A nanobody against a bacterial acetyltransferase

The surface that this nanobody covered was mostly helical, a stretch of leucine, valine and isoleucine side chains with acidic and polar residues around them. It belonged to a bacterial acetyltransferase, possibly just one domain of the protein. All the structures here were computed, and every verdict on binding is a prediction from those models, with nothing measured.

The target sequence was: MSEPTEMTTHDPVTVEDLALVIEELEQYRERLLNETVTTAQRAKLSKSKAMSNLEPILAQIDNQLQILRDQQANLSSTH

The starting nanobody was: QVQLQESGGGLVQAGDSLRLSCTTSGSTKFLQSYGWFRQAPGEEREFGASISSDGITDYADSVKGRFTISRDNAKNTVYLQMNSLKAEDTAVYYCAATYLNFGGNAEDYQYWGQGTQVTVSS

Co-folded model of the target and the binder:
């Protein structure tokens, strides 16, 4: 008798885990966008420059969200 | 939902070594990158080192060869081993973590610790 000591494969990812992380990333994305737009509006500065600085991290977030959503879909359809 | 707590800072002399620890808790299963940043008085926060969940490391040129980032998955702890410390290493050191797949920039990190002071006298 031995405890499973495999660090990465014994504790599987659940649909609930994915839903939580997806929600946290979506909220982070929304906060970044809202703060950037609000700051530019209050300063009456170029929105296009502010959005261009934000675009690379939004792309990262969207890529990670796609990966997580694909994983979630796979778990929902797999047995 | 992720919390980070740094420890291990202090006052040391030039040439000494120091190991910082950062314990992660909460929704840690999906964290993809961990980093150490530092901020000296009057300076912007600067990248020091990062480690991805698959173990790939990166270092700022100013610390390469002297600092080593590592991770203990069983303890949910990230370490920064700092050797051959110099006066210019004096700063508040911050641990950071993110669900994003890379983390050379502070903007990539969603979660931050409170920081731990490292002071190197010479």
């Amino acid at each position: 008798m031995s405890e499973p000591t495999e660090m990465t494969t014994h504790d599987p990812v659940t649909v609930e885990d994915l839903a939580l992380v997806i929600e946290e990333l979506e909220q982070y994305r929304e906060r970044l966008l809202n703060e950037t737009v609000t700051t530019a509006q209050r300063a009456k500065l170029s929105k296009s420059k502010a959005m261009s600085n934000l675009e690379p991290i939004l792309a990262q977030i969207d890529n990670q969200l796609q990966i997580l959503r694909d994983q979630q879909a796979n778990l929902s359809s797999t047995h | 939902q992720v919390q980070l707590q740094e420890s291990g800072g202090g006052l040391v002399q030039a040439g000494d070594s120091l190991r910082l620890s950062c314990t992660t808790s909460g929704s840690t299963k999906f964290l993809q990158s961990y980093g150490w940043f530092r901020q000296a008085p009057g300076e912007e926060r600067e990248f020091g080192a990062s480690i991805s969940s698959d173990g790939i490391t990166d270092y700022a040129d100013s610390v390469k060869g002297r600092f080593t980032i590592s991770r203990d998955n069983a303890k949910n702890t990230v370490y920064l081993q700092m050797n051959s410390l110099k006066a210019e290493d004096t700063a508040v050191y911050y641990c950071a973590a993110t669900y994003l797949n890379f983390g050379g920039n502070a903007e990539d990190y969603q979660y931050w610790g409170q920081g731990t002071q490292v002071t190197v006298s010479s």

Residues are numbered sequentially along each chain, without an antibody numbering scheme. At the start, the binder's CDR1 loop lay against the target around V13, D17 and L18, and its K29 formed a salt bridge with that aspartate. CDR3 reached the target's V21, E24, L25 and Y28, along with I57, Q60 and I61. A script chose the substitutions, all in the binder, and each mutant was made from and compared with the best design so far, which I will call the template.

We begin with Y111L, at the end of CDR3, where the tyrosine made a hydrogen bond to the target's E24. The mutant's predicted affinity was lower than the template's. The leucine could not be placed reliably, so any explanation is tentative, but it gave up both a hydroxyl and an aromatic ring, and either might have mattered.

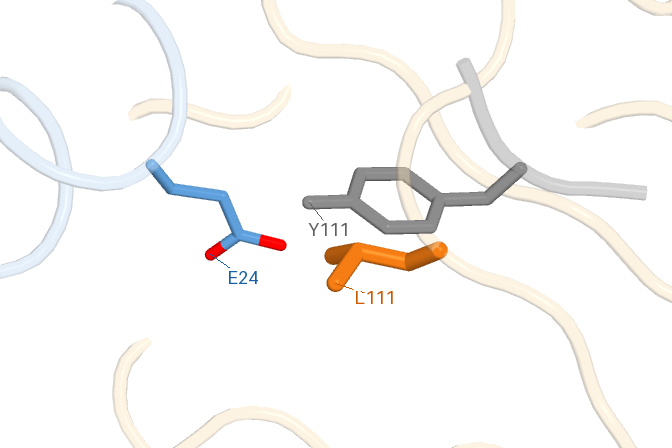
Y111L beside the target's E24, with the old side chain in gray, the new one in orange and target residues in blue. These views use one predicted model apiece and draw its polar contacts as dashes; the description keeps to bonds found in a majority of the models.

F102N changed a CDR3 phenylalanine that rested against the target's Q60. The computed effect on binding was about neutral. The asparagine only grazed Q60, which suggests that the ring's contact with this polar side chain had been worth little.

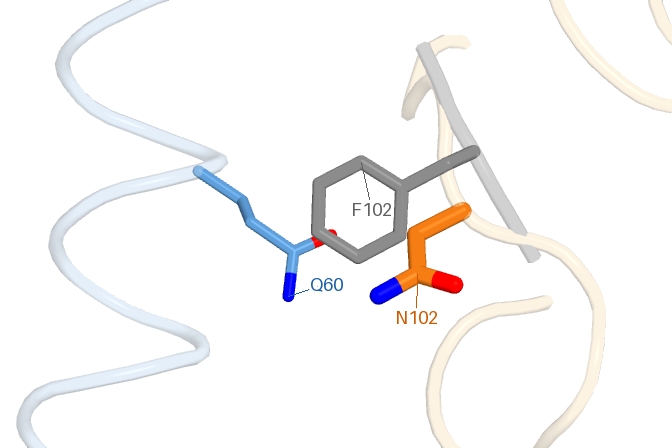
F102N, shown with the target's Q60.

F102P put proline in place of the same ring next to the target's Q60. This mutant was predicted to bind about as strongly as the template. Proline also made only a glancing contact, while the binder's D108 came to lie against the target's I57. Position 102 appeared to tolerate quite different side chains.

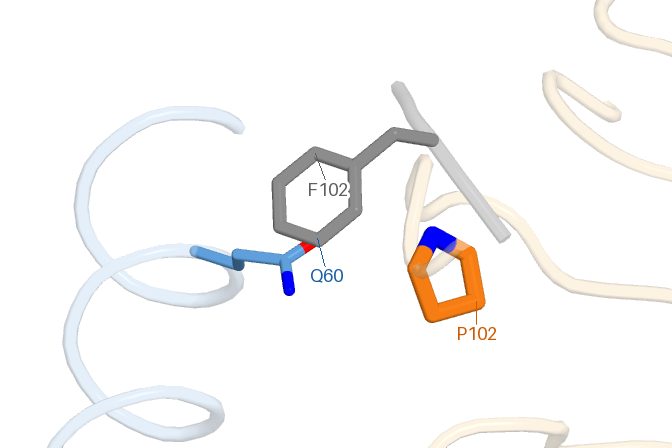
F102P, shown with the target's Q60.

F30I took us to CDR1, where the phenylalanine sat against the target's V13, D17, L18, V21 and L68. According to the model, it probably left affinity much as it was. The isoleucine's position was uncertain, but the result hinted that this largely nonpolar patch did not require an aromatic ring.

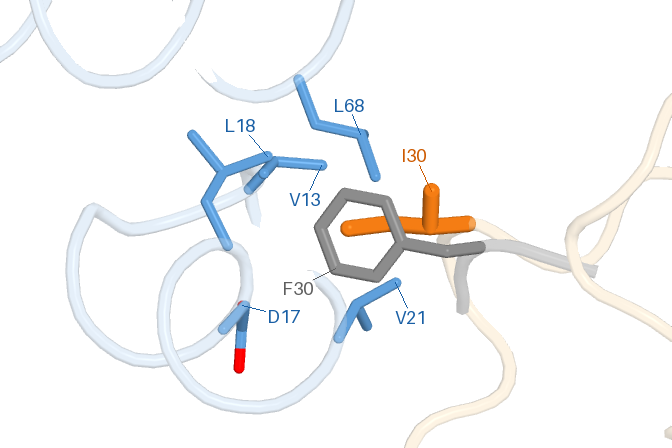
F30I among the target's V13, D17, L18, V21 and L68.

E107F replaced a CDR3 glutamate whose backbone made a hydrogen bond with the target's Y28. In essence, it moved predicted binding neither up nor down. The model gave the phenylalanine no dependable placement, so there were no contacts to explain the result.

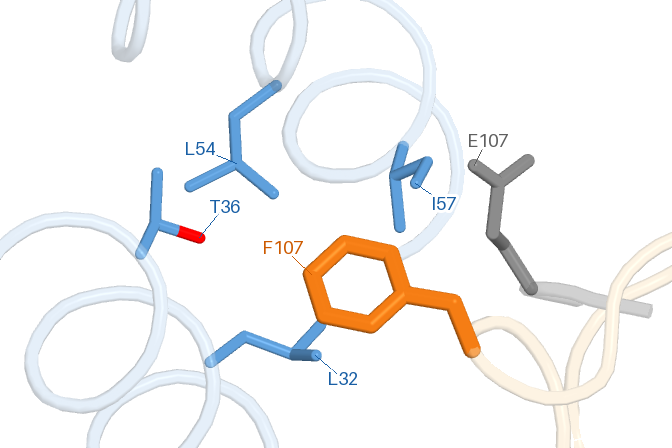
E107F near the target's L32, T36, L54 and I57.

E107L started from that same glutamate, with its backbone bond to the target's Y28. The mutant's computed affinity came out higher, and it became the template. Leucine kept the bond and added packing against the target's I57, and the binder's Y109 gained its own backbone hydrogen bond to Y28. A nonpolar side chain probably suited this spot better than a charge, although phenylalanine had brought no such benefit, so shape seemed to count too.

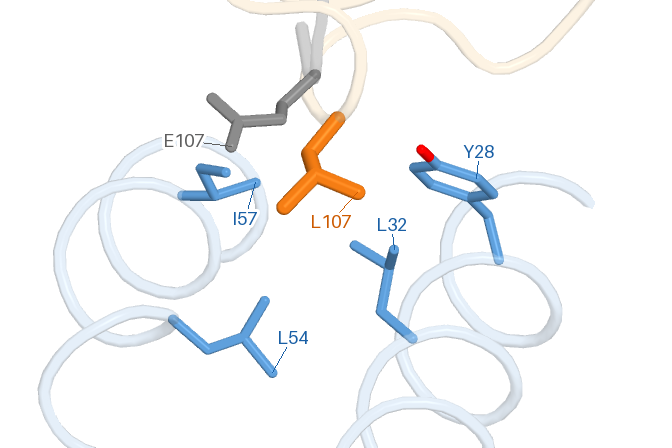
E107L with the target's Y28, L32, L54 and I57.

D58L was in CDR2, at an aspartate with no lasting contact with the target. Its predicted effect was roughly neutral. The leucine did not engage the target either, presumably because this position lay outside the interface.

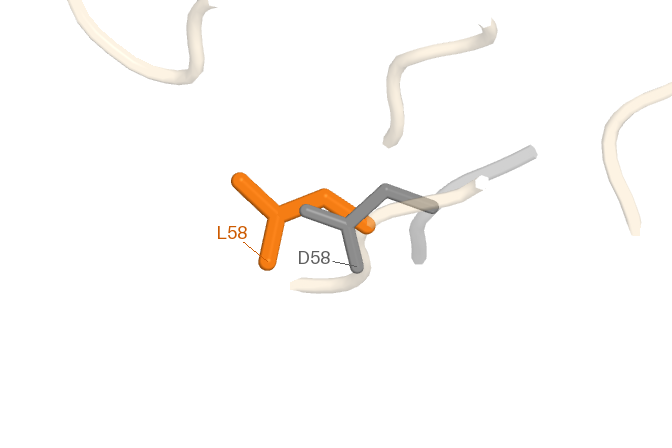
D58L, with no target residue near enough to draw.

G104V added a side chain at a CDR3 glycine that had no consistent contact with the target. The mutant was expected to bind about as well as the template. The valine found no partner, so even within the main binding loop, extra nonpolar surface seemed of little use unless it met the target.

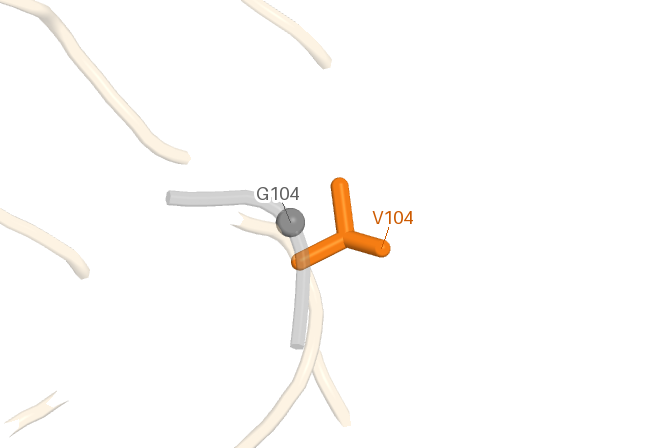
G104V, with no target residue within drawing range.

Y111E returned to the tyrosine that was hydrogen bonded to the target's E24. By the model's account, it probably lowered affinity. The new glutamate put a negative charge close to that of E24, and repulsion is the likely reason. The binder's Q110 picked up contact with the target's L25, but its Y109 lost the backbone bond to the target's Y28.

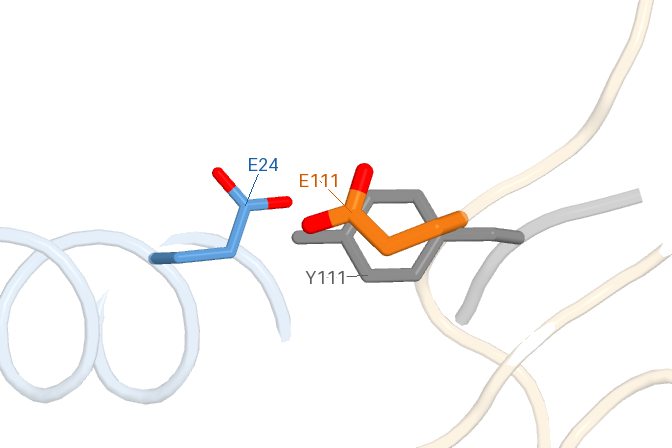
Y111E beside the target's E24.

D108W+Y109H changed neighbors in CDR3. The aspartate had only brushed the target's Y28 and I57, and the tyrosine had its backbone bond to Y28. Together they pushed predicted binding down. Yet the tryptophan lay against the target's L32, L54 and I57, both new residues made backbone bonds to Y28, and the binder's L100 reached the target's Q64. These contacts did not explain the loss, and neither substitution could be blamed separately.

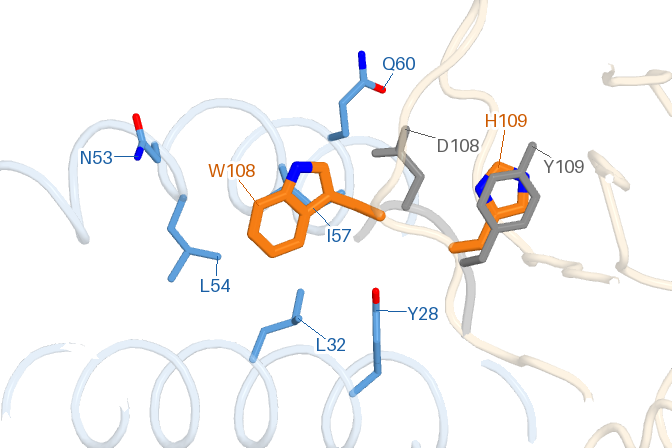
D108W+Y109H with the target's Y28, L32, N53, L54, I57 and Q60.

F30L revisited the CDR1 ring that lay on the target's V13, D17, L18, V21 and L68. Modelled affinity rose, and this mutant, carrying L30 and L107, became the template. Leucine made a more compact contact with V13, L18 and V21. Elsewhere, the binder's L100 gained the target's L25, while its Y99 lost a hydrogen bond to the target's E24. I would infer that leucine fitted this aliphatic patch more comfortably than the ring, and that its shape mattered, since its isomer isoleucine had only matched phenylalanine.

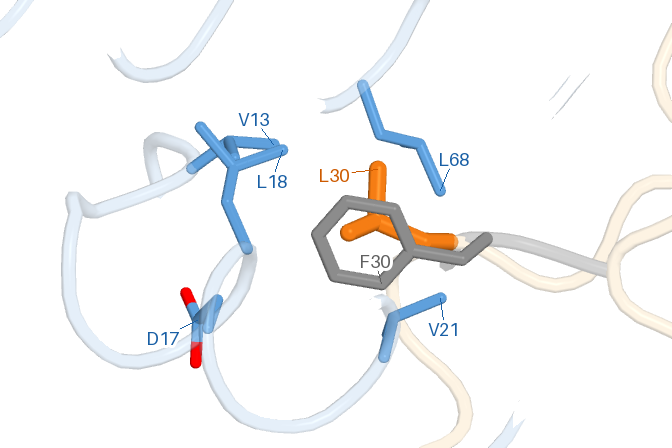
F30L among the target's V13, D17, L18, V21 and L68.

L30Y+N105S replaced that leucine, seated on the target's V13, L18 and V21, and a CDR3 asparagine that lightly touched the target's I57. The predicted effect was strongly unfavorable. Tyrosine spread across the target's M7, T9, V13, D17 and V21 and hydrogen bonded to D17, but missed L18. The serine made no lasting contact. The binder's K29 lost its packing against D17, while its Y99 gained packing on the target's E24. A bulky polar ring may have unsettled CDR1, though this pair alone could not establish that.

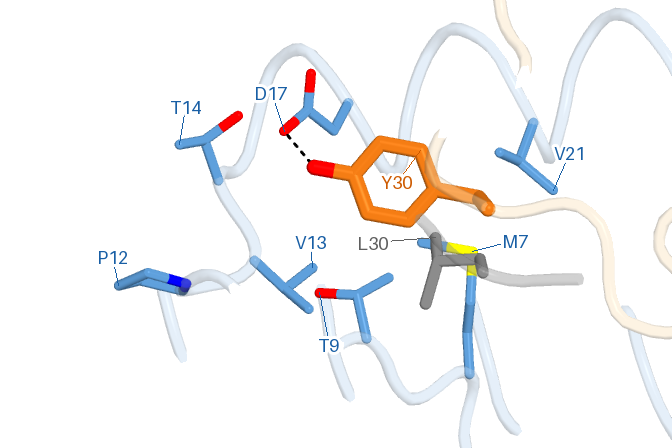
L30Y with the target's M7, T9, P12, V13, T14, D17 and V21.

Y111F removed just the hydroxyl from the tyrosine that bonded to the target's E24. This mutant was computed to bind about as strongly as the template. The phenylalanine now packed against E24, as did the binder's Y99. Set beside the leucine and glutamate results, this suggested that the ring at 111 mattered more than the hydrogen bond.

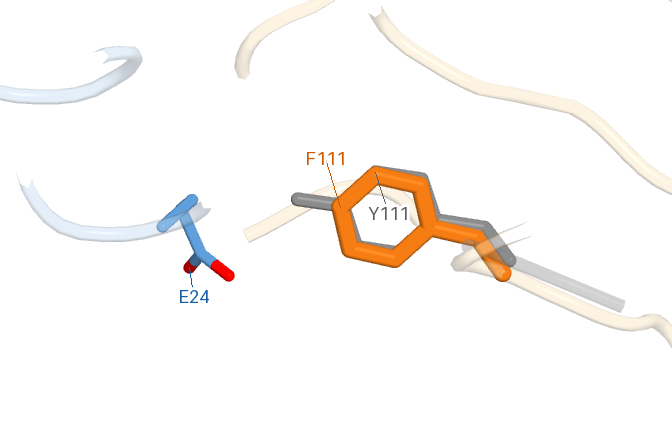
Y111F beside the target's E24.

L30H put histidine where leucine had met the target's V13, L18 and V21. The model indicated a large drop in affinity. Histidine kept L18 and V21 but lost V13. The binder's K29 lost both its hydrogen bond to the backbone of the target's P12 and its packing on D17, and the binder's L100 left the target's L25. The return of the bond between the binder's Y99 and the target's E24 did not compensate. A polar ring was probably a poor match for this greasy patch.

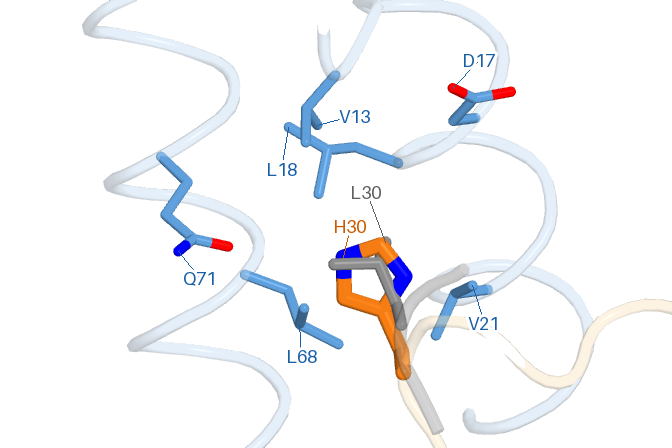
L30H among the target's V13, D17, L18, V21, L68 and Q71.

L30W brought the largest side chain to the leucine's place on the target's V13, L18 and V21. It sent predicted binding sharply downward. Tryptophan touched the target's T14, D17, L18, V21 and L68 and hydrogen bonded to Q71, but it too lost V13. The binder's K29 lost its salt bridge and packing with D17, and its Y99 came away from the target's L25. The big ring apparently made its contacts at the expense of other binder residues.

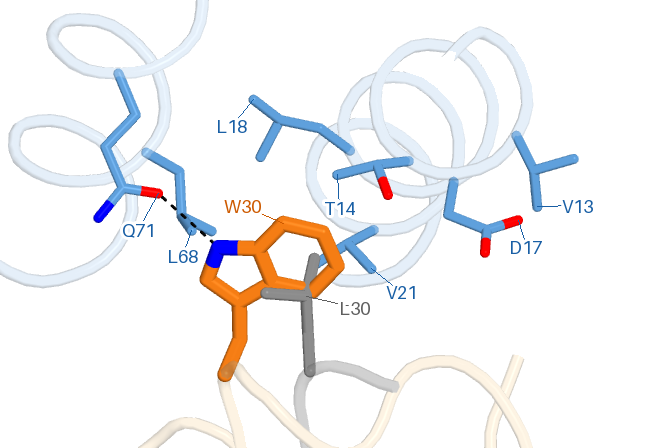
L30W among the target's V13, T14, D17, L18, V21, L68 and Q71.

L30I+L107I exchanged two leucines for their isomer. L30 had rested on the target's V13, L18 and V21, and L107 had touched the target's I57 while bonding to Y28 through its backbone. The mutant's expected affinity was lower than the template's. I30 kept its partners and added the target's D17, while I107 kept the backbone bond but traded I57 for the target's L32. Branching closer to the backbone may have spoiled the fit at either site, and the pair did not tell us which.

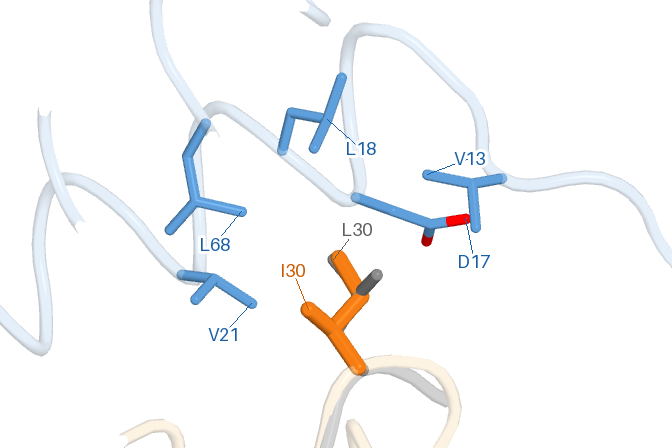
L30I among the target's V13, D17, L18, V21 and L68.

D58L+D108L replaced two aspartates, the one in CDR2 that stayed clear of the target and the one in CDR3 that skimmed the target's I57 and Q60. The predicted effect was favorable, and both substitutions went into the template. L58 still made no steady contact, but L108 settled against I57. The binder's N105 also packed on I57, and its Y99 on the target's E24. Because D58L alone had been neutral on an earlier template, D108L was the likelier source of the gain, plausibly by exchanging a charge for a hydrocarbon beside the target's isoleucine.

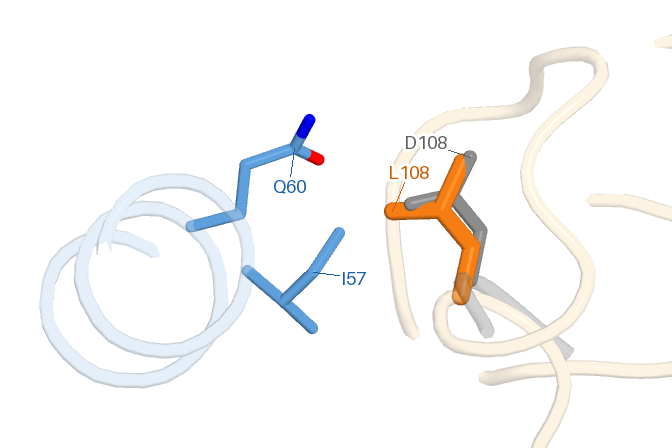
D108L with the target's I57 and Q60.

N101E+A106E introduced two glutamates into CDR3, where the asparagine had faint contact with the target's Q60 and the alanine with the target's Y28. The mutant was predicted to bind about as tightly as the template. E101 made a backbone hydrogen bond to Q60, the binder's L100 gained packing there, and E106 still only brushed Y28. The new charges were probably peripheral enough to be tolerated, and the added contacts brought no net gain.

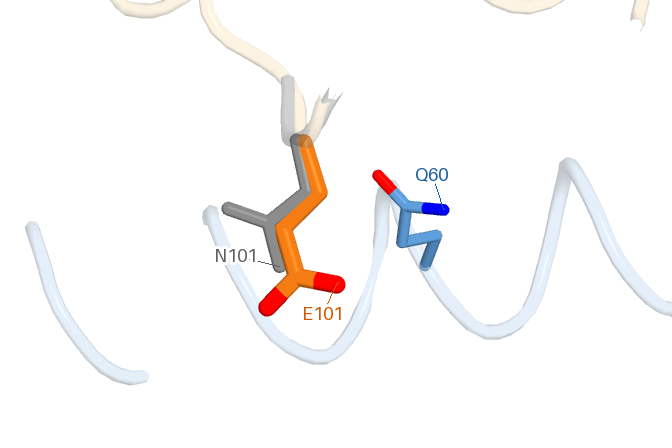
N101E, shown with the target's Q60.

N105S shortened the asparagine that now lay against the target's I57. In the model, it probably made little difference to affinity. Serine kept only a light touch on I57, and the binder's L100 gained contact with the target's Q60. Although the template had changed in between, this pointed to L30Y as the main cause of the large loss in L30Y+N105S.

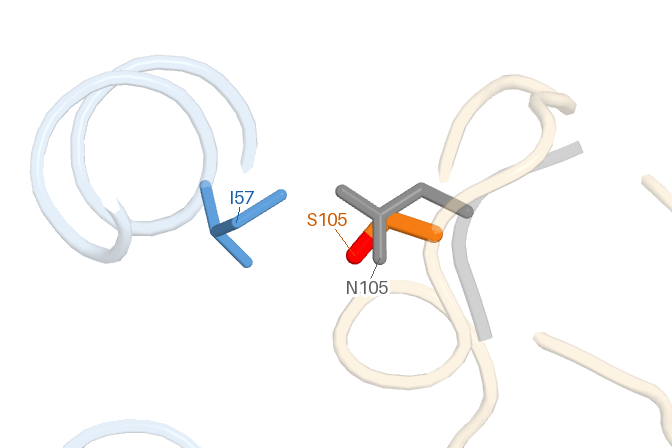
N105S, shown with the target's I57.

The best design overall therefore carried F30L+D58L+E107L+D108L. It was predicted to bind far better than the starting nanobody, with moderate confidence in the modelled interface.

Its sequence was: QVQLQESGGGLVQAGDSLRLSCTTSGSTKLLQSYGWFRQAPGEEREFGASISSDGITLYADSVKGRFTISRDNAKNTVYLQMNSLKAEDTAVYYCAATYLNFGGNALLYQYWGQGTQVTVSS

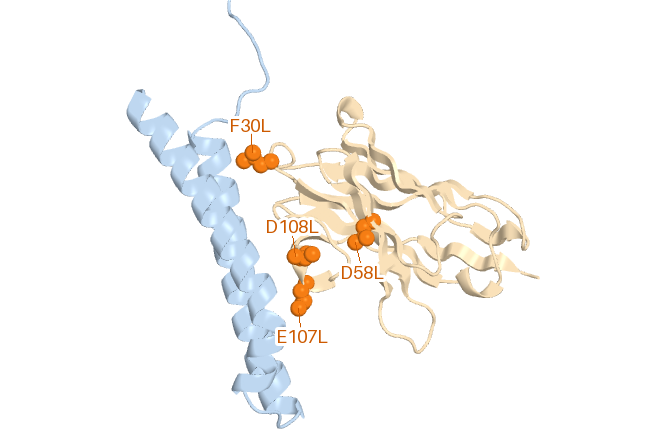
The final complex, with the target in pale blue, the binder in pale orange and the side chains that differ from the start as orange spheres.

So what did this target want from a binder? The predictions favored leucine on its nonpolar patches: at binder position 30 against the target's V13, L18 and V21, and at 107 and probably 108 against the target's I57. They favored an aromatic ring, tyrosine or phenylalanine, at binder position 111 beside the target's E24. The final model also had the binder's K29 in salt bridges with the target's D11 and D17, its Y99 and L100 over the target's V21, L25, I61 and Q64, and backbone bonds from 107 and 109 to the target's Y28. K29, Y99 and L100 were never substituted, so their importance rests on contacts alone. Binder positions 58, 101, 102, 104, 105 and 106 tolerated the changes tried.

The predictions argued against histidine, tryptophan and probably tyrosine at 30, against leucine or a negative charge at 111, and against the pairs D108W+Y109H and L30I+L107I. Throughout, they favored a well-fitting side chain that left its neighbors in place over one that simply touched more of the target.